The starting design is an antibody Fv modelled against a putative pterin-4-alpha-carbinolamine dehydratase from Bacteroidota. Every structure and outcome here is computed, and none has been measured.

Target sequence: MKPVLTDSELHLAIPTLKAWKIENDHLVKHFRFDDFSEAFAFMSRVALLSEKLNHHAHWLAVYNKVSLSLQTHEAGGITEKDLEFARMVDDFAD

Starting design: VH: EVQLVESGGGLVQPGGSLRLSCAASGYTFKSYLMHWVRQAPGKGLEWIGGIVARNGETIFSPKFKGRFTISADTSKNTAYLQMNSLRAEDTAVYYCARGLIALLFEYWGQGTLVTVSS VL: DIQMTQSPSSLSASVGDRVTITCRASSSDKDITVHWYQQKPGKAPKLLIYSASTLESGVPSRFSGSRSGTDFTLTISSLQPEDFATYYCQQSSDTATFGQGTKVEIK

Structure prediction before any mutation:
Amino acid sequence: MKPVLTDSELHLAIPTLKAWKIENDHLVKHFRFDDFSEAFAFMSRVALLSEKLNHHAHWLAVYNKVSLSLQTHEAGGITEKDLEFARMVDDFAD
Amino acid sequence: EVQLVESGGGLVQPGGSLRLSCAASGYTFKSYLMHWVRQAPGKGLEWIGGIVARNGETIFSPKFKGRFTISADTSKNTAYLQMNSLRAEDTAVYYCARGLIALLFEYWGQGTLVTVSS
Amino acid sequence: DIQMTQSPSSLSASVGDRVTITCRASSSDKDITVHWYQQKPGKAPKLLIYSASTLESGVPSRFSGSRSGTDFTLTISSLQPEDFATYYCQQSSDTATFGQGTKVEIK
């Protein structure tokens, strides 16, 4: 099981991510798209990533807005698995 | 696969300058810290500092703050270590290193030797 | 400033022996953890254990790490010929600091 990251590790990692923040022991990012079709396409890519990594985010979608909230449930906090997930999501925009 | 390749090492006189390069491949360069670590011959490892390529922010060991400059060129996936006013004690193998966790050095280059000698 | 005092500086052991290497952090005031590296002559260091006790992928299970307060331990349960190397601990907080190293020689 991957270890929960220390506060120092999290604070040093945040600047390497594209606008992710720490909220309630979760790594959180909010996305806005032109319309529902683009939001759904994004959610579809997130779903495929989740299957590939066997790691799943909490997500909420309203029309053109998607929020992702990442944590490693079995560890009870943010781990390197959450960082890997976030980095790969950031790569979608690139 | 992640690969790091240092270059730019060599012989330099005391008081001289040298710029080392670390060419990175196999991952998204902007998404990780890149670090410089050195090892004097027969001695232990010393962390110099690191850079976030995404925004150019640097962190340094207190020992090296103000002595060296770290920079990155995201168009070339390359980090640099600029060393000025070099002294004999700066003779070392210089490595670049990267990892998933900010101050964890999971991937290392092969190192480049810098010799500071009259 | 967090300093890491690593002991012993060197040791000799036979194949099959249990080897223990210790690092002590100079302070517990910060949220720190420790990583362990192996370095063979002429090569870059190789990560063995991170976050005190997590084994890096591909590292043999004879390597383990533990923590008690500011004391961190690397253990090799049954030393193999390929384990001849120098081992370093490295504290991770808002800075990184390495111990001075432990050279392990096979008799």

Numbering runs sequentially along each chain. Antibody residues are marked VH or VL, and unmarked residues belong to the target.

CDR-H3 lies against a target helix and the loop before it, with VH Ile101 on Leu5 and Glu9, and VH Ala102 and VH Leu103 on Leu12. CDR-H2 covers Leu12 and Pro15 through Lys18, while CDR-H1 reaches from Thr16 to Arg87 and Asp91. In the light chain, VL Tyr50 hydrogen-bonds to Lys2 and Glu80 and rests on Pro3.

## Design 1: VH 102

With valine in place of VH Ala102, the modelled interface deteriorates sharply. Alanine sits against Leu12, whereas the mutant cannot be placed reliably on the target. There is probably too little room for a branched side chain, and alanine stays.

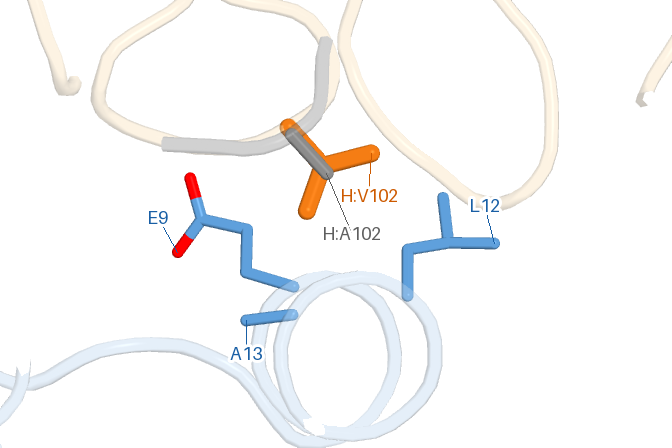
Valine (orange) in place of VH Ala102 (gray), with target residues Glu9, Leu12 and Ala13 (blue). Only one of the repeated predictions is pictured each time, with dashes for its possible hydrogen bonds; a bond that most other predictions lack is treated as absent in the text.

## Design 2: VH 52 and VL 93

With isoleucine in place of VH Val52 and tyrosine in place of VL Ser93, the antibody is predicted to bind more weakly. Isoleucine covers Pro15 and Thr16 as valine does, and tyrosine grazes Ser8 where serine grazes both Ser8 and Leu12. These small differences do not explain the loss. The pair is dropped.

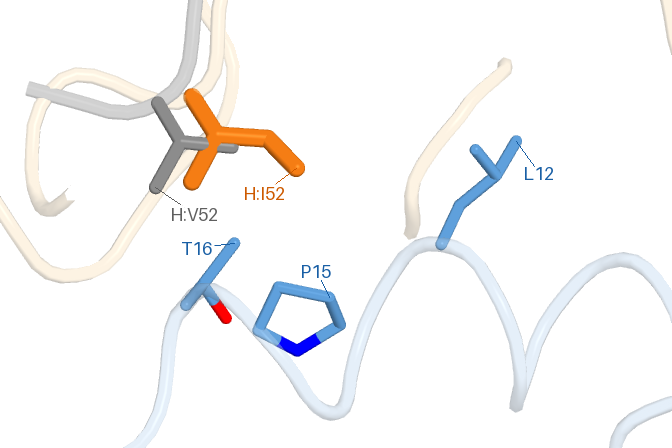
Isoleucine in place of VH Val52, beside Leu12, Pro15 and Thr16.

## Design 3: VL 50

Histidine in place of VL Tyr50, a framework residue, is expected to reduce affinity. The hydrogen bonds to Lys2 and Glu80 fade to glancing contacts, and both this position and VL Thr54 lose their packing against Pro3. Histidine seems too short to reach where the tyrosine hydroxyl does, and tyrosine remains.

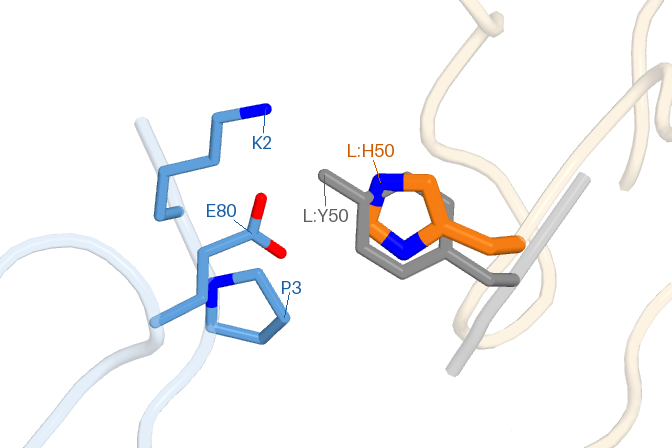
Histidine in place of VL Tyr50, with Lys2, Pro3 and Glu80.

## Design 4: VL 33 and VL 93

Valine in place of VL Thr33, together with tyrosine in place of VL Ser93, is predicted to diminish binding greatly. The original residues only brush the target, threonine at Glu9 and serine at Ser8 and Leu12, yet the mutant yields no dependable complex. The contacts offer no explanation, and the starting design stands.

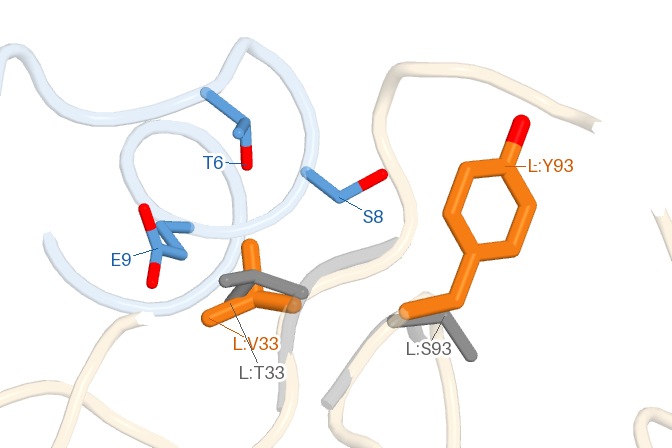
Valine in place of VL Thr33 and tyrosine in place of VL Ser93, near Thr6, Ser8 and Glu9.

## Design 5: VH 57 and VL 54

Glutamine in place of VH Glu57 and alanine in place of VL Thr54 leave predicted binding about the same. Glutamine skims Pro15 as glutamate does, and alanine preserves the packing against Pro3. Neither mutation is adopted.

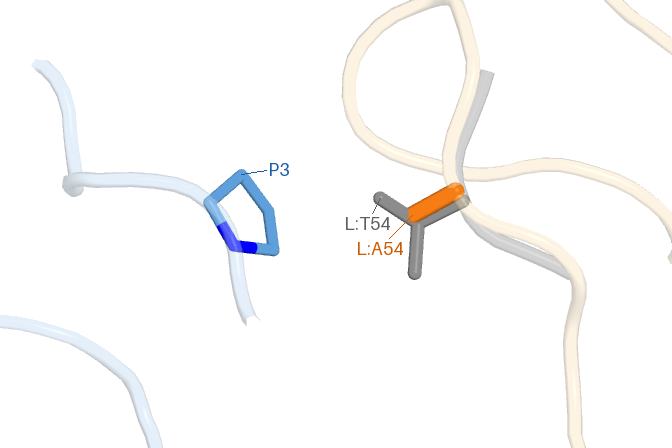
Alanine in place of VL Thr54, next to Pro3.

## Design 6: VH 100 and VL 93

With lysine in place of VH Leu100 and tyrosine in place of VL Ser93, the modelled interface improves. Lysine keeps the backbone hydrogen bond to Arg87 and adds a salt bridge to Glu80, while tyrosine, like serine, hardly meets Ser8 and Leu12. The new charge pair is the likelier cause, although lysine is never tested alone. This becomes the best design so far, with both mutations carried forward.

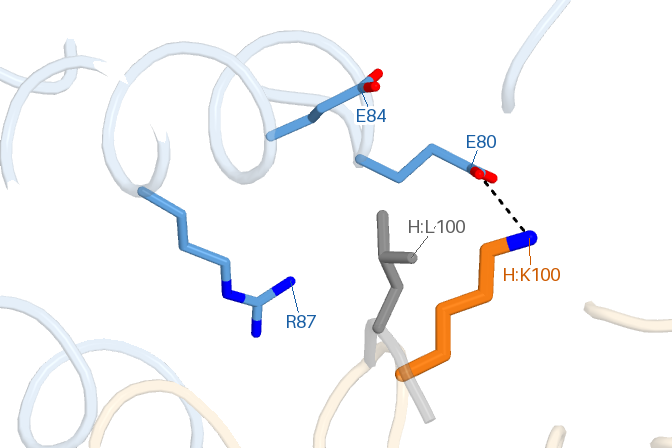
Lysine in place of VH Leu100, with Glu80, Glu84 and Arg87.

## Design 7: VH 33 and VL 50

A design with phenylalanine in place of VH Leu33 and glutamine in place of VL Tyr50 is roughly level by the score with the best design so far. Phenylalanine retains the contact with Thr16. Glutamine still hydrogen-bonds to Glu80 but gives up packing against it and the bond to Lys2. Elsewhere, VH Lys100 settles against Glu80 and VH Ser31 loses its backbone bond to Thr16. Gains and losses may cancel, and the pair is set aside.

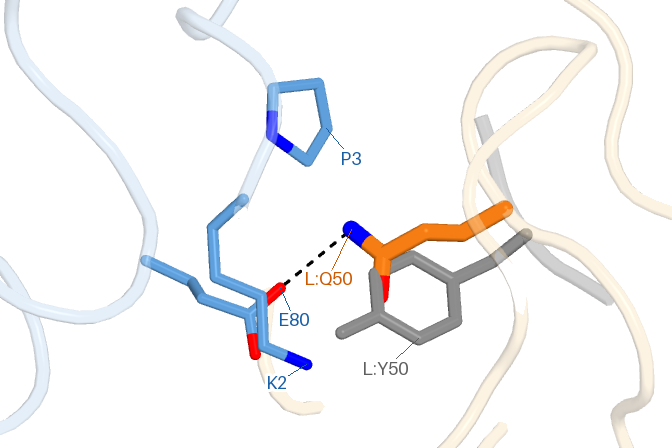
Glutamine in place of VL Tyr50, with Lys2, Pro3 and Glu80.

## Design 8: VL 31

Arginine in place of VL Asp31 is expected to reduce affinity substantially. Aspartate rests on Thr6, close to the similarly charged Asp7, and arginine turns that pairing into a salt bridge. However, the Thr6 packing goes, VL Thr54 leaves Pro3, and VH Leu33 trades Thr16 for Leu12. Fitting in the long side chain may cost more than the salt bridge returns. Aspartate is retained.

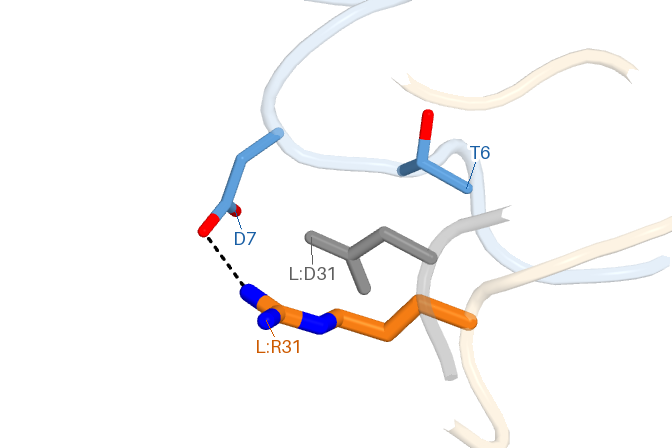
Arginine in place of VL Asp31, beside Thr6 and Asp7.

## Design 9: VH 28 and VH 31

With asparagine in place of VH Thr28 and lysine in place of VH Ser31, the design is far inferior by the score. Lysine gains a salt bridge to Asp91 and a hydrogen bond to the Arg87 backbone. Lost are threonine's hydrogen bond to Asp91, serine's backbone bond to Thr16, and the packing of VH Arg54 against Leu17. The small original residues, which are kept, may seat CDR-H1 better.

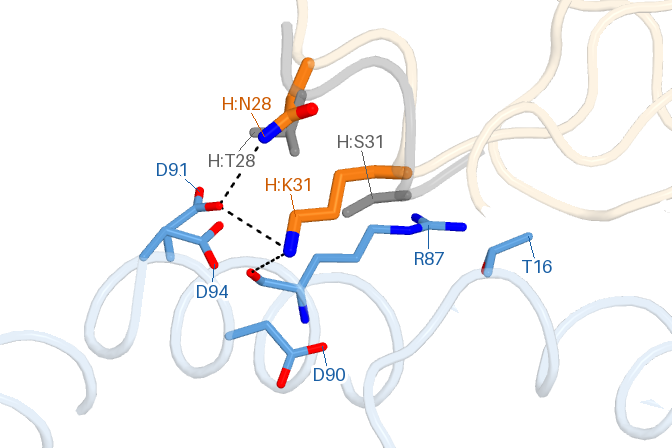
Asparagine in place of VH Thr28 and lysine in place of VH Ser31, near Thr16, Arg87 and Asp91.

## Design 10: VH 101

Phenylalanine in place of VH Ile101 is predicted to boost binding. Isoleucine by now contacts Leu5, Glu9 and Glu80, and the ring keeps these while extending to Leu83. VH Leu33 also gains packing against Leu12, and VH Ala102 against Glu9. The larger, flat side chain appears to fill a partly hydrophobic hollow more completely, and it joins the best design so far.

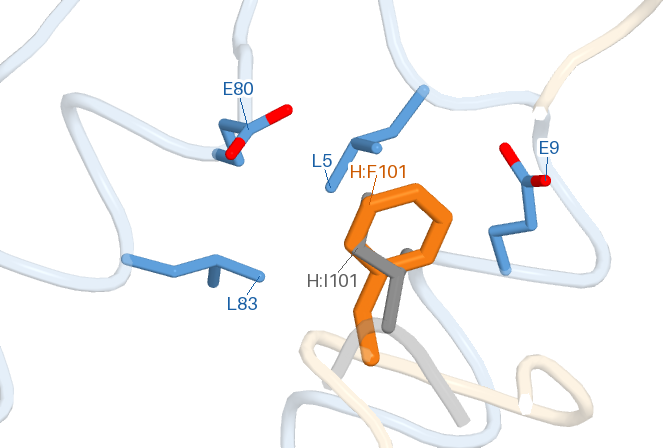
Phenylalanine in place of VH Ile101, among Leu5, Glu9, Glu80 and Leu83.

## Design 11: VH 52 and VH 99

With isoleucine in place of VH Val52 and alanine in place of VH Gly99, the antibody is predicted to bind more tightly. The contacts do not show why: isoleucine still lies on Pro15 and Thr16, and neither glycine nor alanine holds on to the target. Alanine might stiffen CDR-H3, but neither mutation is isolated, and the same isoleucine appears in the lower-ranked Design 2. Both are carried forward.

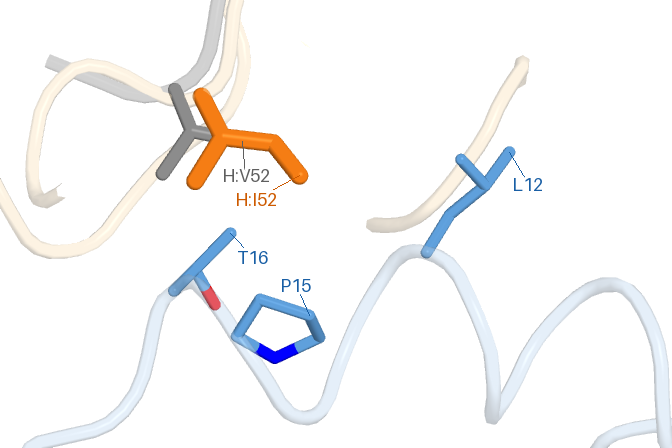
Isoleucine in place of VH Val52, with Leu12, Pro15 and Thr16.

## Design 12: VL 94 and VL 96

Leucine in place of VL Asp94 and serine in place of VL Ala96 make little difference to expected affinity. Neither original residue engages the target consistently, and the mutant adds only a faint touch of leucine on Ser8. These CDR-L3 positions look peripheral and are left as they were.

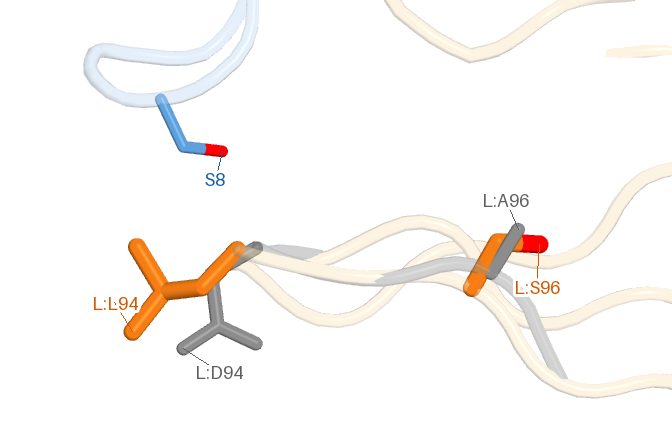
Leucine in place of VL Asp94 and serine in place of VL Ala96, with Ser8.

## Design 13: VH 32 and VH 103

With isoleucine in place of VH Tyr32 and tyrosine in place of VH Leu103, the modelled interface deteriorates markedly. Isoleucine loses the ring's packing against Arg87. The new tyrosine keeps Leu12, reaches Glu9 and hydrogen-bonds to Ser8, but the antibody shifts on the target. Despite fresh contacts elsewhere, CDR-H1 loses its hydrogen bonds to Thr16, Arg87 and Asp91, which probably outweighs the gains. Both mutations are discarded.

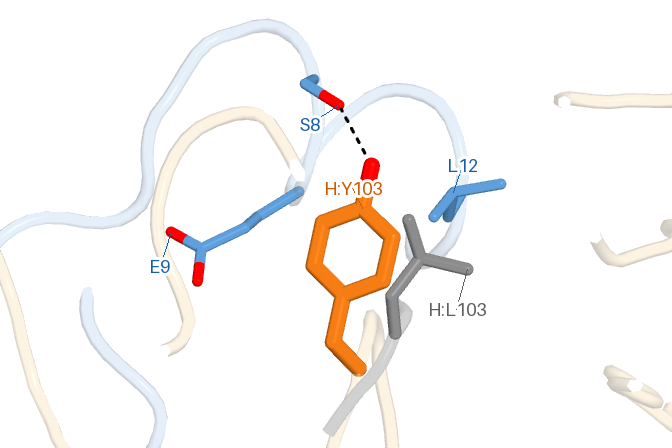
Tyrosine in place of VH Leu103, beside Ser8, Glu9 and Leu12.

## Design 14: VL 54

Alanine in place of VL Thr54, now on its own, leaves the modelled interface about as good as before. Either residue lies against Pro3, suggesting, as in Design 5, that the hydroxyl contributes little. Threonine stays.

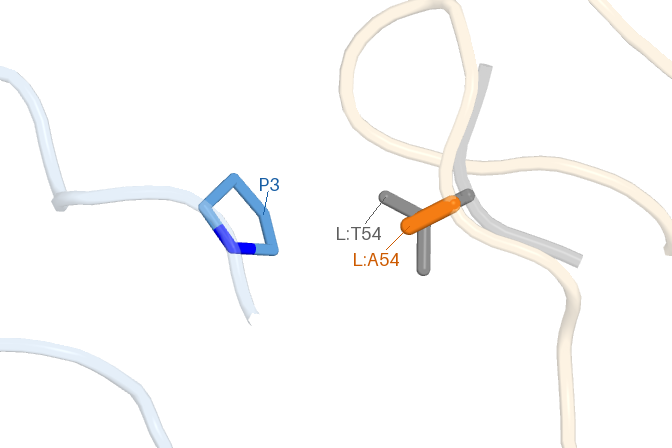
Alanine in place of VL Thr54, beside Pro3.

## Design 15: VH 33 and VH 101

Aspartate in place of VH Leu33, with leucine in place of VH Phe101, is predicted to diminish binding severely. The original leucine covers Leu12 and Thr16, and the ring spans Leu5, Glu9, Glu80 and Leu83. Without them, no trustworthy binding orientation emerges. Burying a charge, shrinking the ring's hydrophobic contact, or both could be responsible, and the pair is rejected.

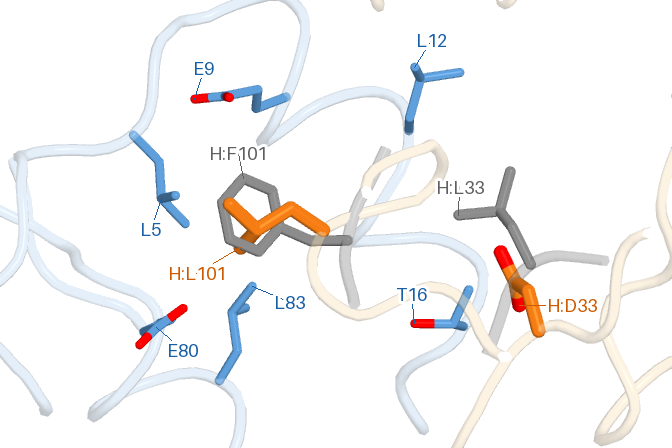
Aspartate in place of VH Leu33 and leucine in place of VH Phe101, with Leu5, Leu12, Thr16 and Leu83.

## Design 16: VH 106

With alanine in place of VH Glu106, predicted binding is essentially unchanged. Neither side chain makes lasting contact with the target, so this CDR-H3 charge seems unimportant to the interface. The mutation is not kept.

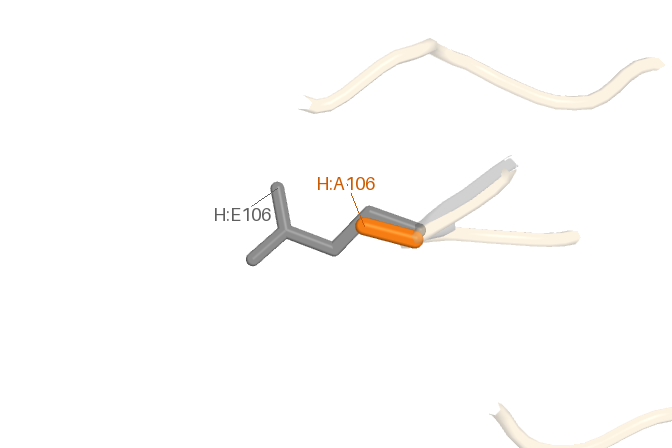
Alanine in place of VH Glu106, with no target residue near enough to show.

## The resulting design

Design 11 is the best overall, far superior to the start by the score. It carries VH Ile52, VH Ala99, VH Lys100, VH Phe101 and VL Tyr93, which in this complex makes a backbone hydrogen bond to Ser8.

Final design: VH: EVQLVESGGGLVQPGGSLRLSCAASGYTFKSYLMHWVRQAPGKGLEWIGGIIARNGETIFSPKFKGRFTISADTSKNTAYLQMNSLRAEDTAVYYCARAKFALLFEYWGQGTLVTVSS VL: DIQMTQSPSSLSASVGDRVTITCRASSSDKDITVHWYQQKPGKAPKLLIYSASTLESGVPSRFSGSRSGTDFTLTISSLQPEDFATYYCQQSYDTATFGQGTKVEIK

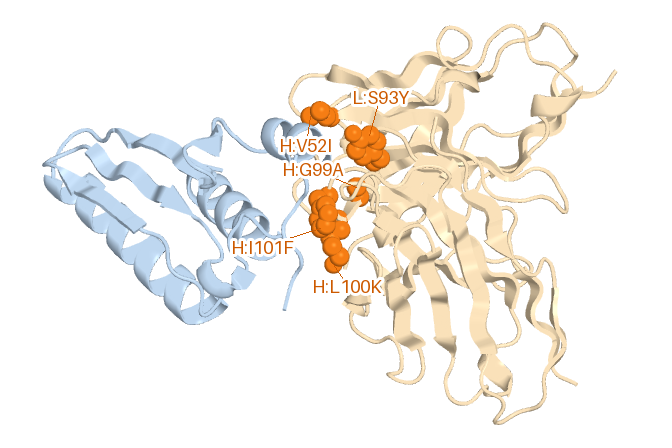
The final complex, with the target pale blue, the antibody pale orange and the mutated side chains as orange spheres.

## What this target wants

The predictions favor a hydrophobic centre supplied by VH. An aromatic ring at VH 101, reaching Leu5 and Leu83, is the only gain traced to a single mutation. Around it, they favor a small residue at VH 102 and nonpolar side chains at VH 33, 52, 59 and 103, over Leu12, Pro15 and Thr16.

Near Glu80, the preferred designs have lysine at VH 100 and a far-reaching hydrogen-bond donor at VL 50, either tyrosine or possibly glutamine. Toward Arg87 and Asp91, they keep small polar residues at VH 28 and VH 31 and tyrosine at VH 32. VL 54 and VH 106 tolerate alanine.

The models argue against extra bulk at VH 102, histidine at VL 50, arginine at VL 31 and, less certainly, a charge at VH 33. A new salt bridge is not enough in itself: here it accompanies a predicted gain only where the surrounding hydrogen bonds and packing survive.